# Fitting a nanobody to a Haloferax DUF7344 protein

The surface this nanobody covers is mostly helical, with loops at its edges. It belongs to a DUF7344 domain-containing protein from Haloferax, and it mixes hydrophobic side chains with polar and charged ones.

Target sequence: MAREMGGQETDAGGVFEALANPAQRELLFALADANPVDDETLDPAELLTSDGEVDIPERTQIGLYHVHLPKLDEFGFIRWDRENGQICTGDGWNDVAPVLDVIRENEERFPEGVL

Starting nanobody: QVQLQESGGGLVQAGGSLRLSCAASGSIFSDNLMGWYRQAPGKQRELLASILSDGNTYYADSVKDRFTISRDNAKNTVYLQINSLKPEDTAVYYCNSFDIGYLINGRDYWGQGTQVTVSS

Computed backbone of the complex, before any changes:
Amino acid sequence: MAREMGGQETDAGGVFEALANPAQRELLFALADANPVDDETLDPAELLTSDGEVDIPERTQIGLYHVHLPKLDEFGFIRWDRENGQICTGDGWNDVAPVLDVIRENEERFPEGVL
Amino acid sequence: QVQLQESGGGLVQAGGSLRLSCAASGSIFSDNLMGWYRQAPGKQRELLASILSDGNTYYADSVKDRFTISRDNAKNTVYLQINSLKPEDTAVYYCNSFDIGYLINGRDYWGQGTQVTVSS
């Protein structure tokens, strides 16, 4: 099956922009680790904390919901249901997931603090 | 070393206004969420208003119609205009810088605070 060429309009810049942002990188890794099946939706605050400890500071909520989730949704790496506050992998997930795998497999090769 | 410095507090009569200023170093201003908090004696510190680098603002419901946050990126300064002041607004007002490039363990920077006292 031929690959869709139009799916690249934000991919190169978007992938590296998201991965350069520690918060966005952390979210993408957490989503990858959760490995949601099909259209399973997840609570982004719960992805970042232990179950039962989903009480993140308001300043963190502002960054998460008003900067990071909108950006990742705009890039297509996630799909964000604003009404329910839930996320799932987006149509562009396969543009970023292989890069996350490479990073994960080579973590010890990165300078301390980069990841 | 002082990275955030508040000013503009003082004594004001009820119904009055003050403009608080917070000068920040550039390294903790440019991409950070800037915010104003206050703490009255015996109470917990509460978030009043925040402003992102793009100018988007967020307000606590208790002050939404009376307080206005703004920023001047050229001066690395954030402001809080506080209007229609009431005695219950008496508190120390703190400036905060939060690095939203991190989630749970993002770094906070706090100023030393400026006292606002509202007399009846």

Numbering runs sequentially along each chain, without an antibody scheme. At the start, the nanobody's CDR2 loop lies against target Ile62, His66 and Val67. CDR3 reaches from target Pro22 and Ala23 across to Arg59 and Thr60, and CDR1 also touches that arginine.

All the structures and binding effects described here are computed, and none has been measured. Each round makes replacements in the parent sequence, meaning the best nanobody so far.

## Round 1: Positions 58 and 104

Following replacement of tyrosine 58 to phenylalanine and isoleucine 104 to proline, the complex is predicted to be more stable. In CDR2, Phe58 still rests on target Ile62 and His66, so the hydroxyl looks dispensable.

In CDR3, position 104 gives up contact with target Ile56 and makes a backbone hydrogen bond to target Thr60, a bond previously made by nanobody Leu103. Proline may steady the loop, though neither replacement can be credited alone. Both are carried forward.

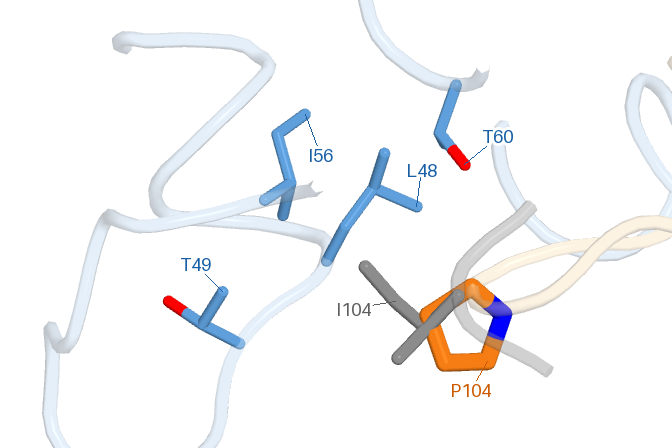
Isoleucine 104 to proline, with the old side chain in gray, the new one in orange, and target Leu48, Thr49, Ile56 and Thr60 in blue. The close-ups each come from a single predicted structure, whose polar contacts are dashed; the text goes by what most predictions agree on, which may be fewer bonds.

## Round 2: Positions 56 and 98

Changing asparagine 56 to isoleucine and phenylalanine 98 to glutamate is worth a look, because it sharply impairs predicted binding. In CDR2, Ile56 cannot make asparagine's hydrogen bond to target His66. In CDR3, Glu98 gains a salt bridge to target Arg59, but that charge pair may be a poor exchange for an aromatic ring lying against the arginine.

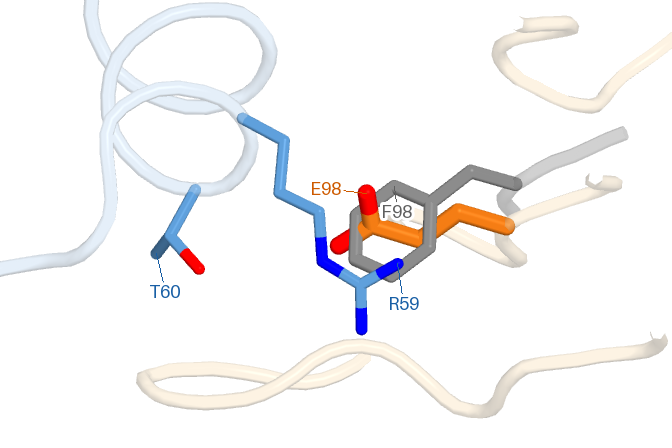
Phenylalanine 98 to glutamate, beside target Arg59 and Thr60.

## Round 3: Positions 56 and 102

With asparagine 56 to tryptophan and tyrosine 102 to leucine applied, binding is expected to be greatly reduced. Trp56 keeps a hydrogen bond to target His66 and presses against it and Ile62, but nanobody Phe58 loses its own contact with that histidine. In CDR3, Leu102 only grazes target Pro22, where tyrosine sat snugly. Either loss could contribute.

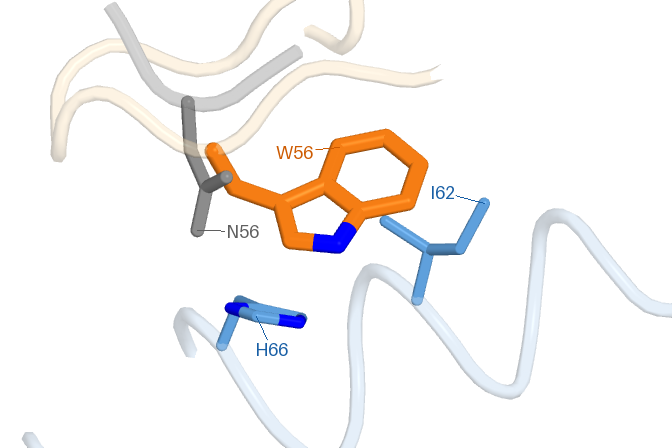
Asparagine 56 to tryptophan, with target Ile62 and His66.

## Round 4: Positions 98 and 104

Against the target, the variant with phenylalanine 98 to tyrosine and proline 104 to isoleucine is predicted to perform on par with the parent sequence. Tyr98 keeps a ring against target Arg59. Ile104 only brushes target Leu48 and Thr60, and the backbone bond to that threonine returns to nanobody Leu103. Handing over the bond may explain the tie, and the parent sequence stays.

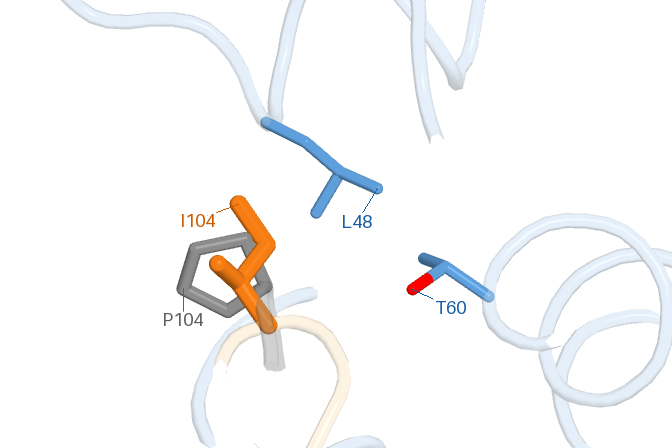
Proline 104 to isoleucine, near target Leu48 and Thr60.

## Round 5: Positions 52 and 98

Following leucine 52 to phenylalanine and phenylalanine 98 to tyrosine, the modelled complex is far less stable. In CDR2, Phe52 touches target Ile62, His66 and Val67 just as leucine does, while Tyr98 adds a hydrogen bond to target Thr60. The contacts don't explain the drop. Since round 4 tolerates Tyr98, an awkward fit of the larger ring at 52 is the likelier cause.

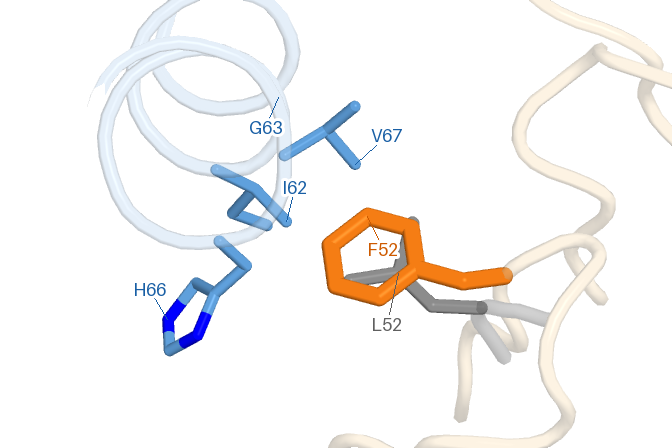
Leucine 52 to phenylalanine, with target Ile62, Gly63, His66 and Val67.

## Round 6: Positions 56 and 103

Changing asparagine 56 to isoleucine and leucine 103 to phenylalanine deserves a look, because it hardly moves predicted binding. The hydrogen bond to target His66 disappears again, and CDR3 position 103 shifts from target Ala23, Leu27 and Leu48 to Leu48, Ile56 and Thr60. The pair is not kept, but the tolerance of Ile56 here points toward Glu98 as the trouble in round 2.

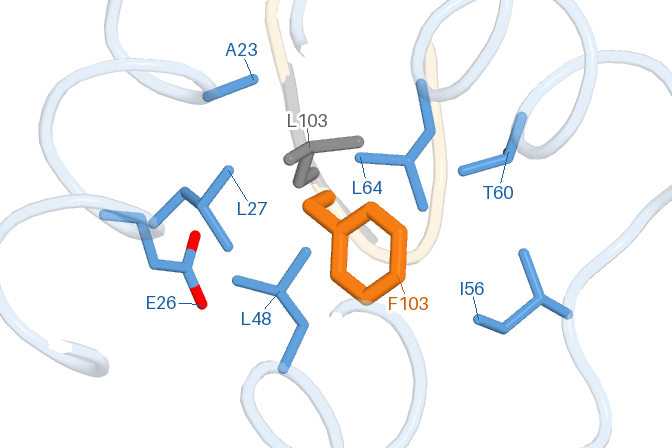
Leucine 103 to phenylalanine, among target Ala23, Leu27, Leu48, Ile56 and Thr60.

## Round 7: Positions 58 and 98

With phenylalanine 58 to leucine and phenylalanine 98 to aspartate applied, predicted binding is much reduced. The variant cannot be placed reliably on the target, so its contacts are unknown. In the parent sequence, Phe58 covers target Ile62 and His66 and Phe98 lies against target Arg59, so removing both rings plausibly takes away too much packing surface.

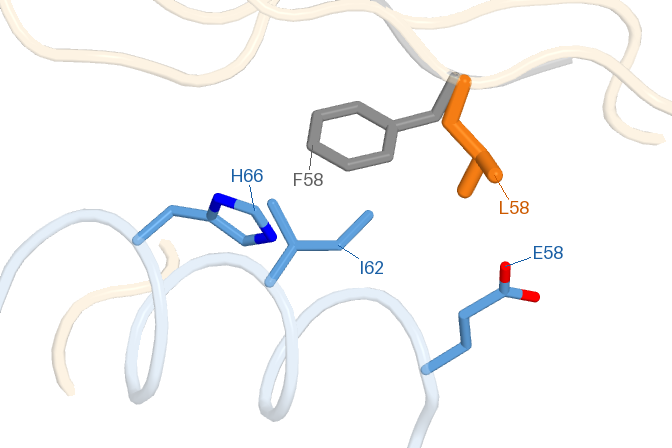
Phenylalanine 58 to leucine, overlaid on the parent's pose beside target Glu58, Ile62 and His66.

## Round 8: Positions 98 and 108

The variant with phenylalanine 98 to glycine and aspartate 108 to serine is computed to perform worse against the target than the parent sequence. Both original CDR3 residues hold target Arg59, the ring by packing and the carboxylate by a salt bridge. Glycine and serine scarcely reach it, which probably accounts for the decline.

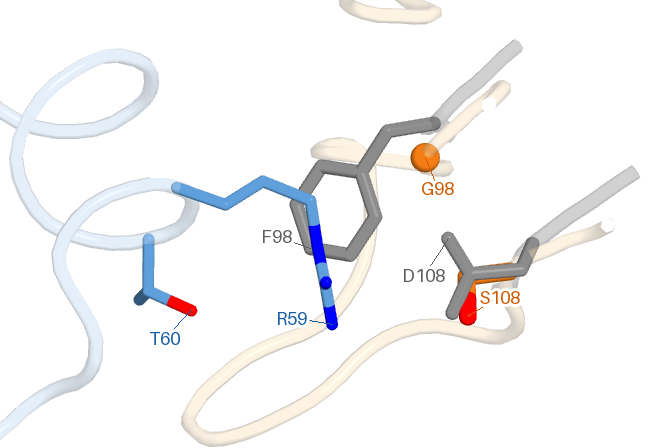
Phenylalanine 98 to glycine and aspartate 108 to serine, with target Arg59 and Thr60.

## Round 9: Positions 33 and 105

Following leucine 33 to glutamine and asparagine 105 to tyrosine, the complex is predicted to be much less stable, and no dependable arrangement emerges. In the parent sequence, Leu33 of CDR1 nestles against target Arg59 and Ile62, while Asn105 of CDR3 only skims target Pro57. A polar amide may suit the leucine's spot poorly, though the bulky tyrosine could also interfere.

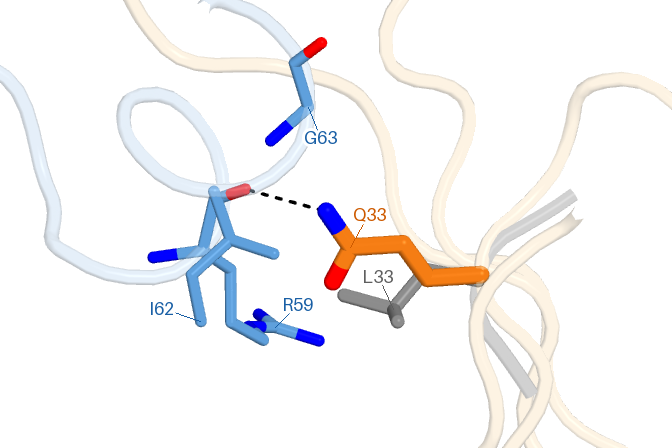
Leucine 33 to glutamine, near target Arg59, Ile62 and Gly63.

## Round 10: Positions 58 and 101

Changing phenylalanine 58 to lysine and glycine 101 to leucine is instructive, because it strongly impairs modelled binding. Lys58 trades the ring's contact with target Ile62 and His66 for a salt bridge to target Glu58. In CDR3, Leu101 keeps the backbone hydrogen bond to target Ala23 and adds contact with neighbouring Pro22. The lost aromatic packing may outweigh these gains.

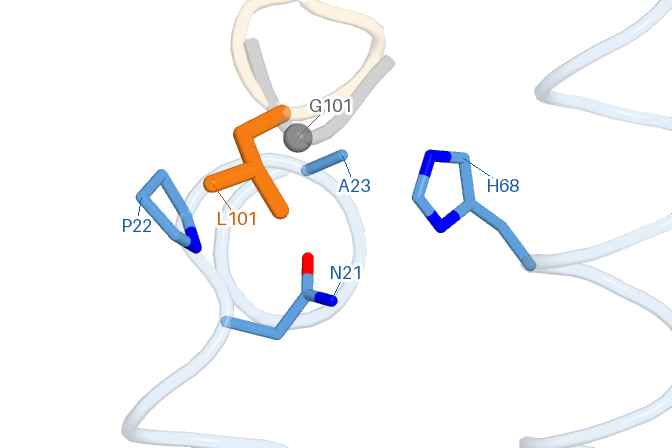
Glycine 101 to leucine, with target Asn21, Pro22, Ala23 and His68.

## Round 11: Positions 52 and 101

With leucine 52 to tryptophan and glycine 101 to leucine applied, binding is expected to fall steeply, and the variant has no trustworthy placement. Tryptophan may be too large for leucine's seat on target Ile62, His66 and Val67, echoing round 5. However, Leu101 also appears in round 10 and may share the blame.

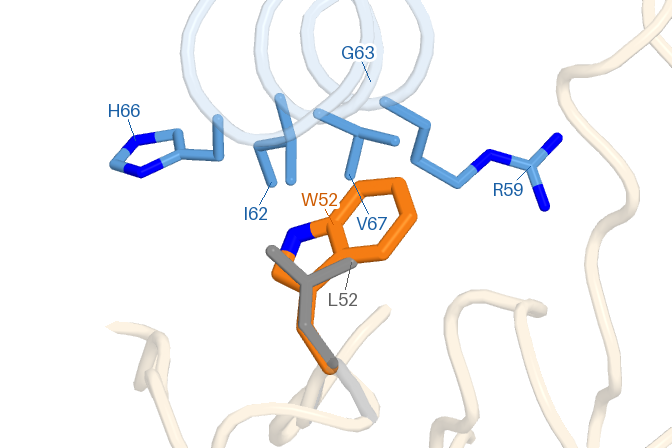
Leucine 52 to tryptophan, overlaid on the parent's pose near target Ile62, His66 and Val67.

## Round 12: Positions 103 and 104

Against the target, the variant with leucine 103 to serine and proline 104 to valine is predicted to roughly match the parent sequence, which stays in place. Ser103 largely withdraws from target Ala23, Leu27 and Leu48. Val104 covers those residues instead, giving up the backbone bond to target Thr60. This hydrophobic patch seems to accept a side chain from either position.

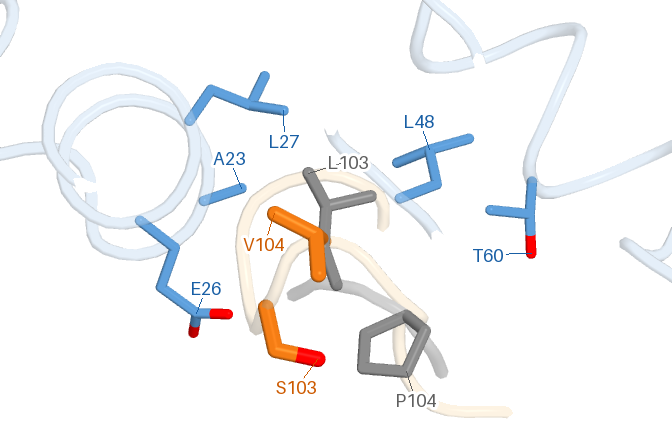
Leucine 103 to serine and proline 104 to valine, with target Ala23, Glu26, Leu27, Leu48 and Thr60.

## Round 13: Positions 98 and 108

Following phenylalanine 98 to arginine and aspartate 108 to glutamate, the computed complex is far less stable, and its geometry is uncertain. Arg98 would put a positive charge where the ring meets target Arg59, so repulsion is a reasonable guess. Glutamate preserves the negative charge at 108, but its extra length might disturb the salt bridge.

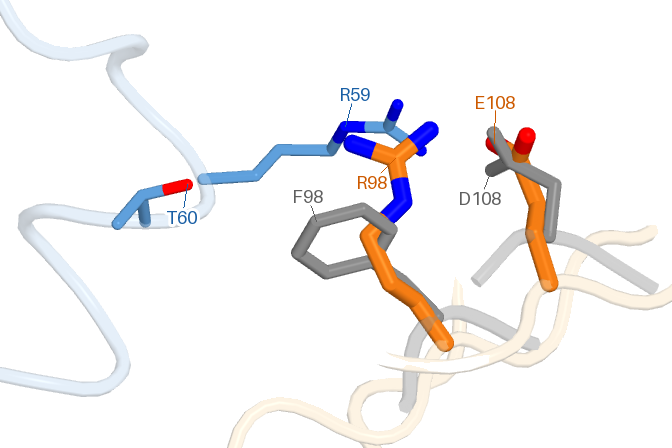
Phenylalanine 98 to arginine and aspartate 108 to glutamate, overlaid on the parent's pose by target Arg59 and Thr60.

## Round 14: Positions 103 and 108

Changing leucine 103 to tyrosine and aspartate 108 to asparagine merits attention, because it severely weakens predicted binding and leaves no reliable model of the contacts. Neutral asparagine cannot form the salt bridge to target Arg59. Round 6 tolerates a ring at 103, so the missing charge, or tyrosine's hydroxyl near target Leu27 and Leu48, seems more suspect than bulk alone.

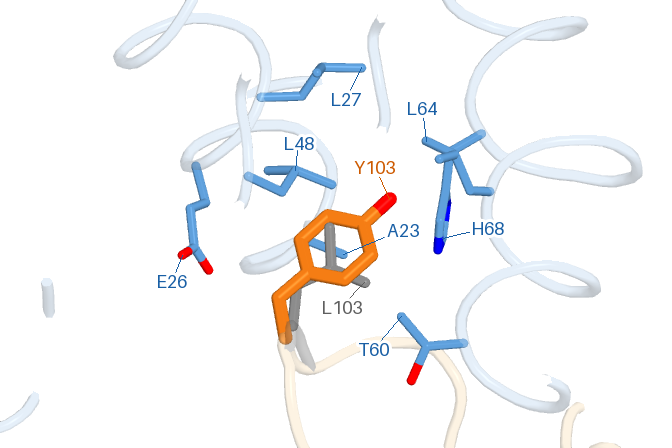
Leucine 103 to tyrosine, among target Ala23, Leu27, Leu48 and Thr60.

## Round 15: Positions 100 and 106

With isoleucine 100 to asparagine and glycine 106 to glutamine applied in CDR3, predicted binding is greatly reduced. Ile100 fits against target Gly63 and Val67 and bonds through its backbone to target His68, whereas Asn100 makes only glancing contact. Gln106 finds no lasting partner. Nanobody Leu103 also leaves target Ala23, and Pro104 loses its bond to target Thr60, suggesting that the disturbance spreads along the loop.

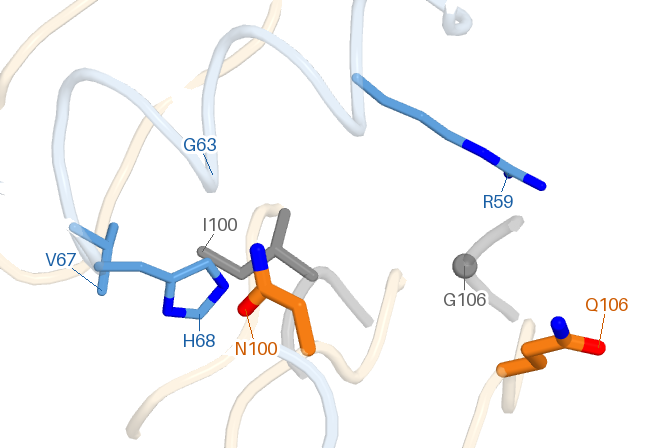
Isoleucine 100 to asparagine and glycine 106 to glutamine, with target Arg59, Gly63, Val67 and His68.

## Round 16: Positions 98 and 101

Against the target, the variant with phenylalanine 98 to tyrosine and glycine 101 to asparagine is predicted to perform better than the parent sequence. Tyr98 keeps the ring on target Arg59 and hydrogen bonds to target Thr60. Asn101 preserves the backbone bond to target Ala23 while touching and hydrogen bonding to target Asn21. Nanobody Asn105 also settles against target Pro57.

Adding polar contacts without sacrificing packing may be what helps, although the replacements' separate shares are unknown. Both join the parent sequence.

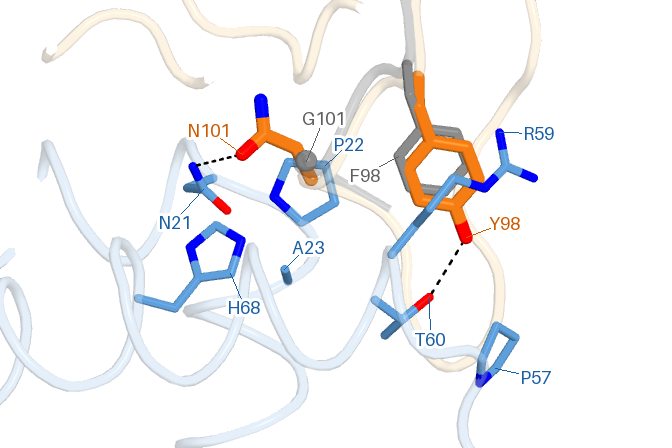
Glycine 101 to asparagine and phenylalanine 98 to tyrosine, with target Asn21, Ala23, Pro57, Arg59 and Thr60.

## Round 17: Positions 98 and 106

Following tyrosine 98 to glutamate and glycine 106 to proline, the modelled complex is less stable. Glu98 forms a salt bridge with target Arg59 but drops the hydrogen bond to target Thr60, on which Pro106 now rests. Nanobody Leu33 loses its packing against the arginine, and framework Tyr37 loses its hydrogen bond to it. The new charge pair may unsettle the arginine's other partners.

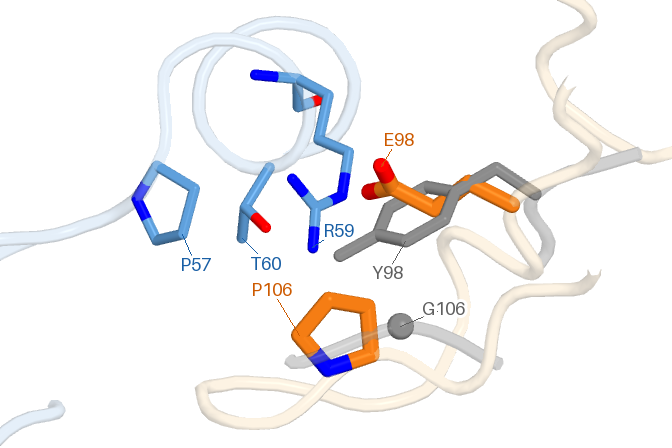
Tyrosine 98 to glutamate and glycine 106 to proline, near target Pro57, Arg59 and Thr60.

## Round 18: Positions 28 and 98

Changing isoleucine 28 to serine and tyrosine 98 to glutamate is worth examining, because it greatly impairs predicted binding. Position 28 in CDR1 has no persistent target contact before or after. Glu98 makes a salt bridge to target Arg59 and a hydrogen bond to target Thr60, yet nanobody Tyr37 and Asn96 lose their hydrogen bonds to the arginine. Glutamate is again the likely problem, though an indirect effect of Ser28 remains possible.

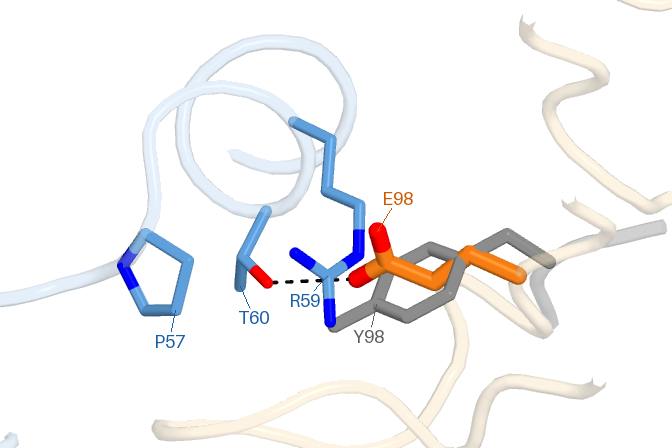
Tyrosine 98 to glutamate, with target Pro57, Arg59 and Thr60.

## What this target wants from a binder

The best design overall comes from round 16 and is predicted to bind far better than the starting nanobody. It carries tyrosine 58 to phenylalanine, phenylalanine 98 to tyrosine, glycine 101 to asparagine and isoleucine 104 to proline.

Final nanobody: QVQLQESGGGLVQAGGSLRLSCAASGSIFSDNLMGWYRQAPGKQRELLASILSDGNTFYADSVKDRFTISRDNAKNTVYLQINSLKPEDTAVYYCNSYDINYLPNGRDYWGQGTQVTVSS

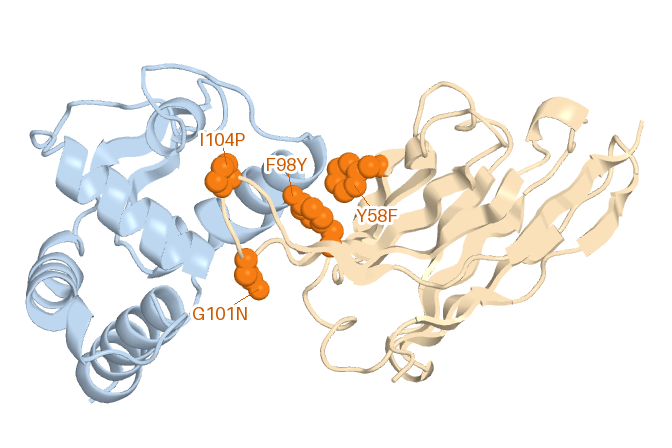
The final complex, with the target in pale blue, the nanobody in pale orange and the side chains that differ from the start as orange spheres.

The predictions favor surrounding target Arg59 with complementary nanobody side chains: an aromatic ring at 98, leucine at 33, aspartate at 108, and hydrogen bonding from Tyr37 and Asn96. Along target Ile62 to Val67, they favor hydrophobic cover from nanobody Leu52, Phe58 and Ile100.

Elsewhere in CDR3, the preferred design has asparagine at 101 facing target Asn21, tyrosine at 102 on target Pro22, and proline at 104 with its backbone bonded to target Thr60. The patch around target Leu48 appears more forgiving, accepting a hydrophobic side chain from 103 or 104.

Because the replacements come in pairs, the cautions are inferences. The predictions disfavor variants with a charge at 98, larger rings at 52, polar residues at 33 or 100, no ring at 58, 98 or 102, or no aspartate at 108. Above all, they favor keeping aromatic packing over trading it for a new salt bridge.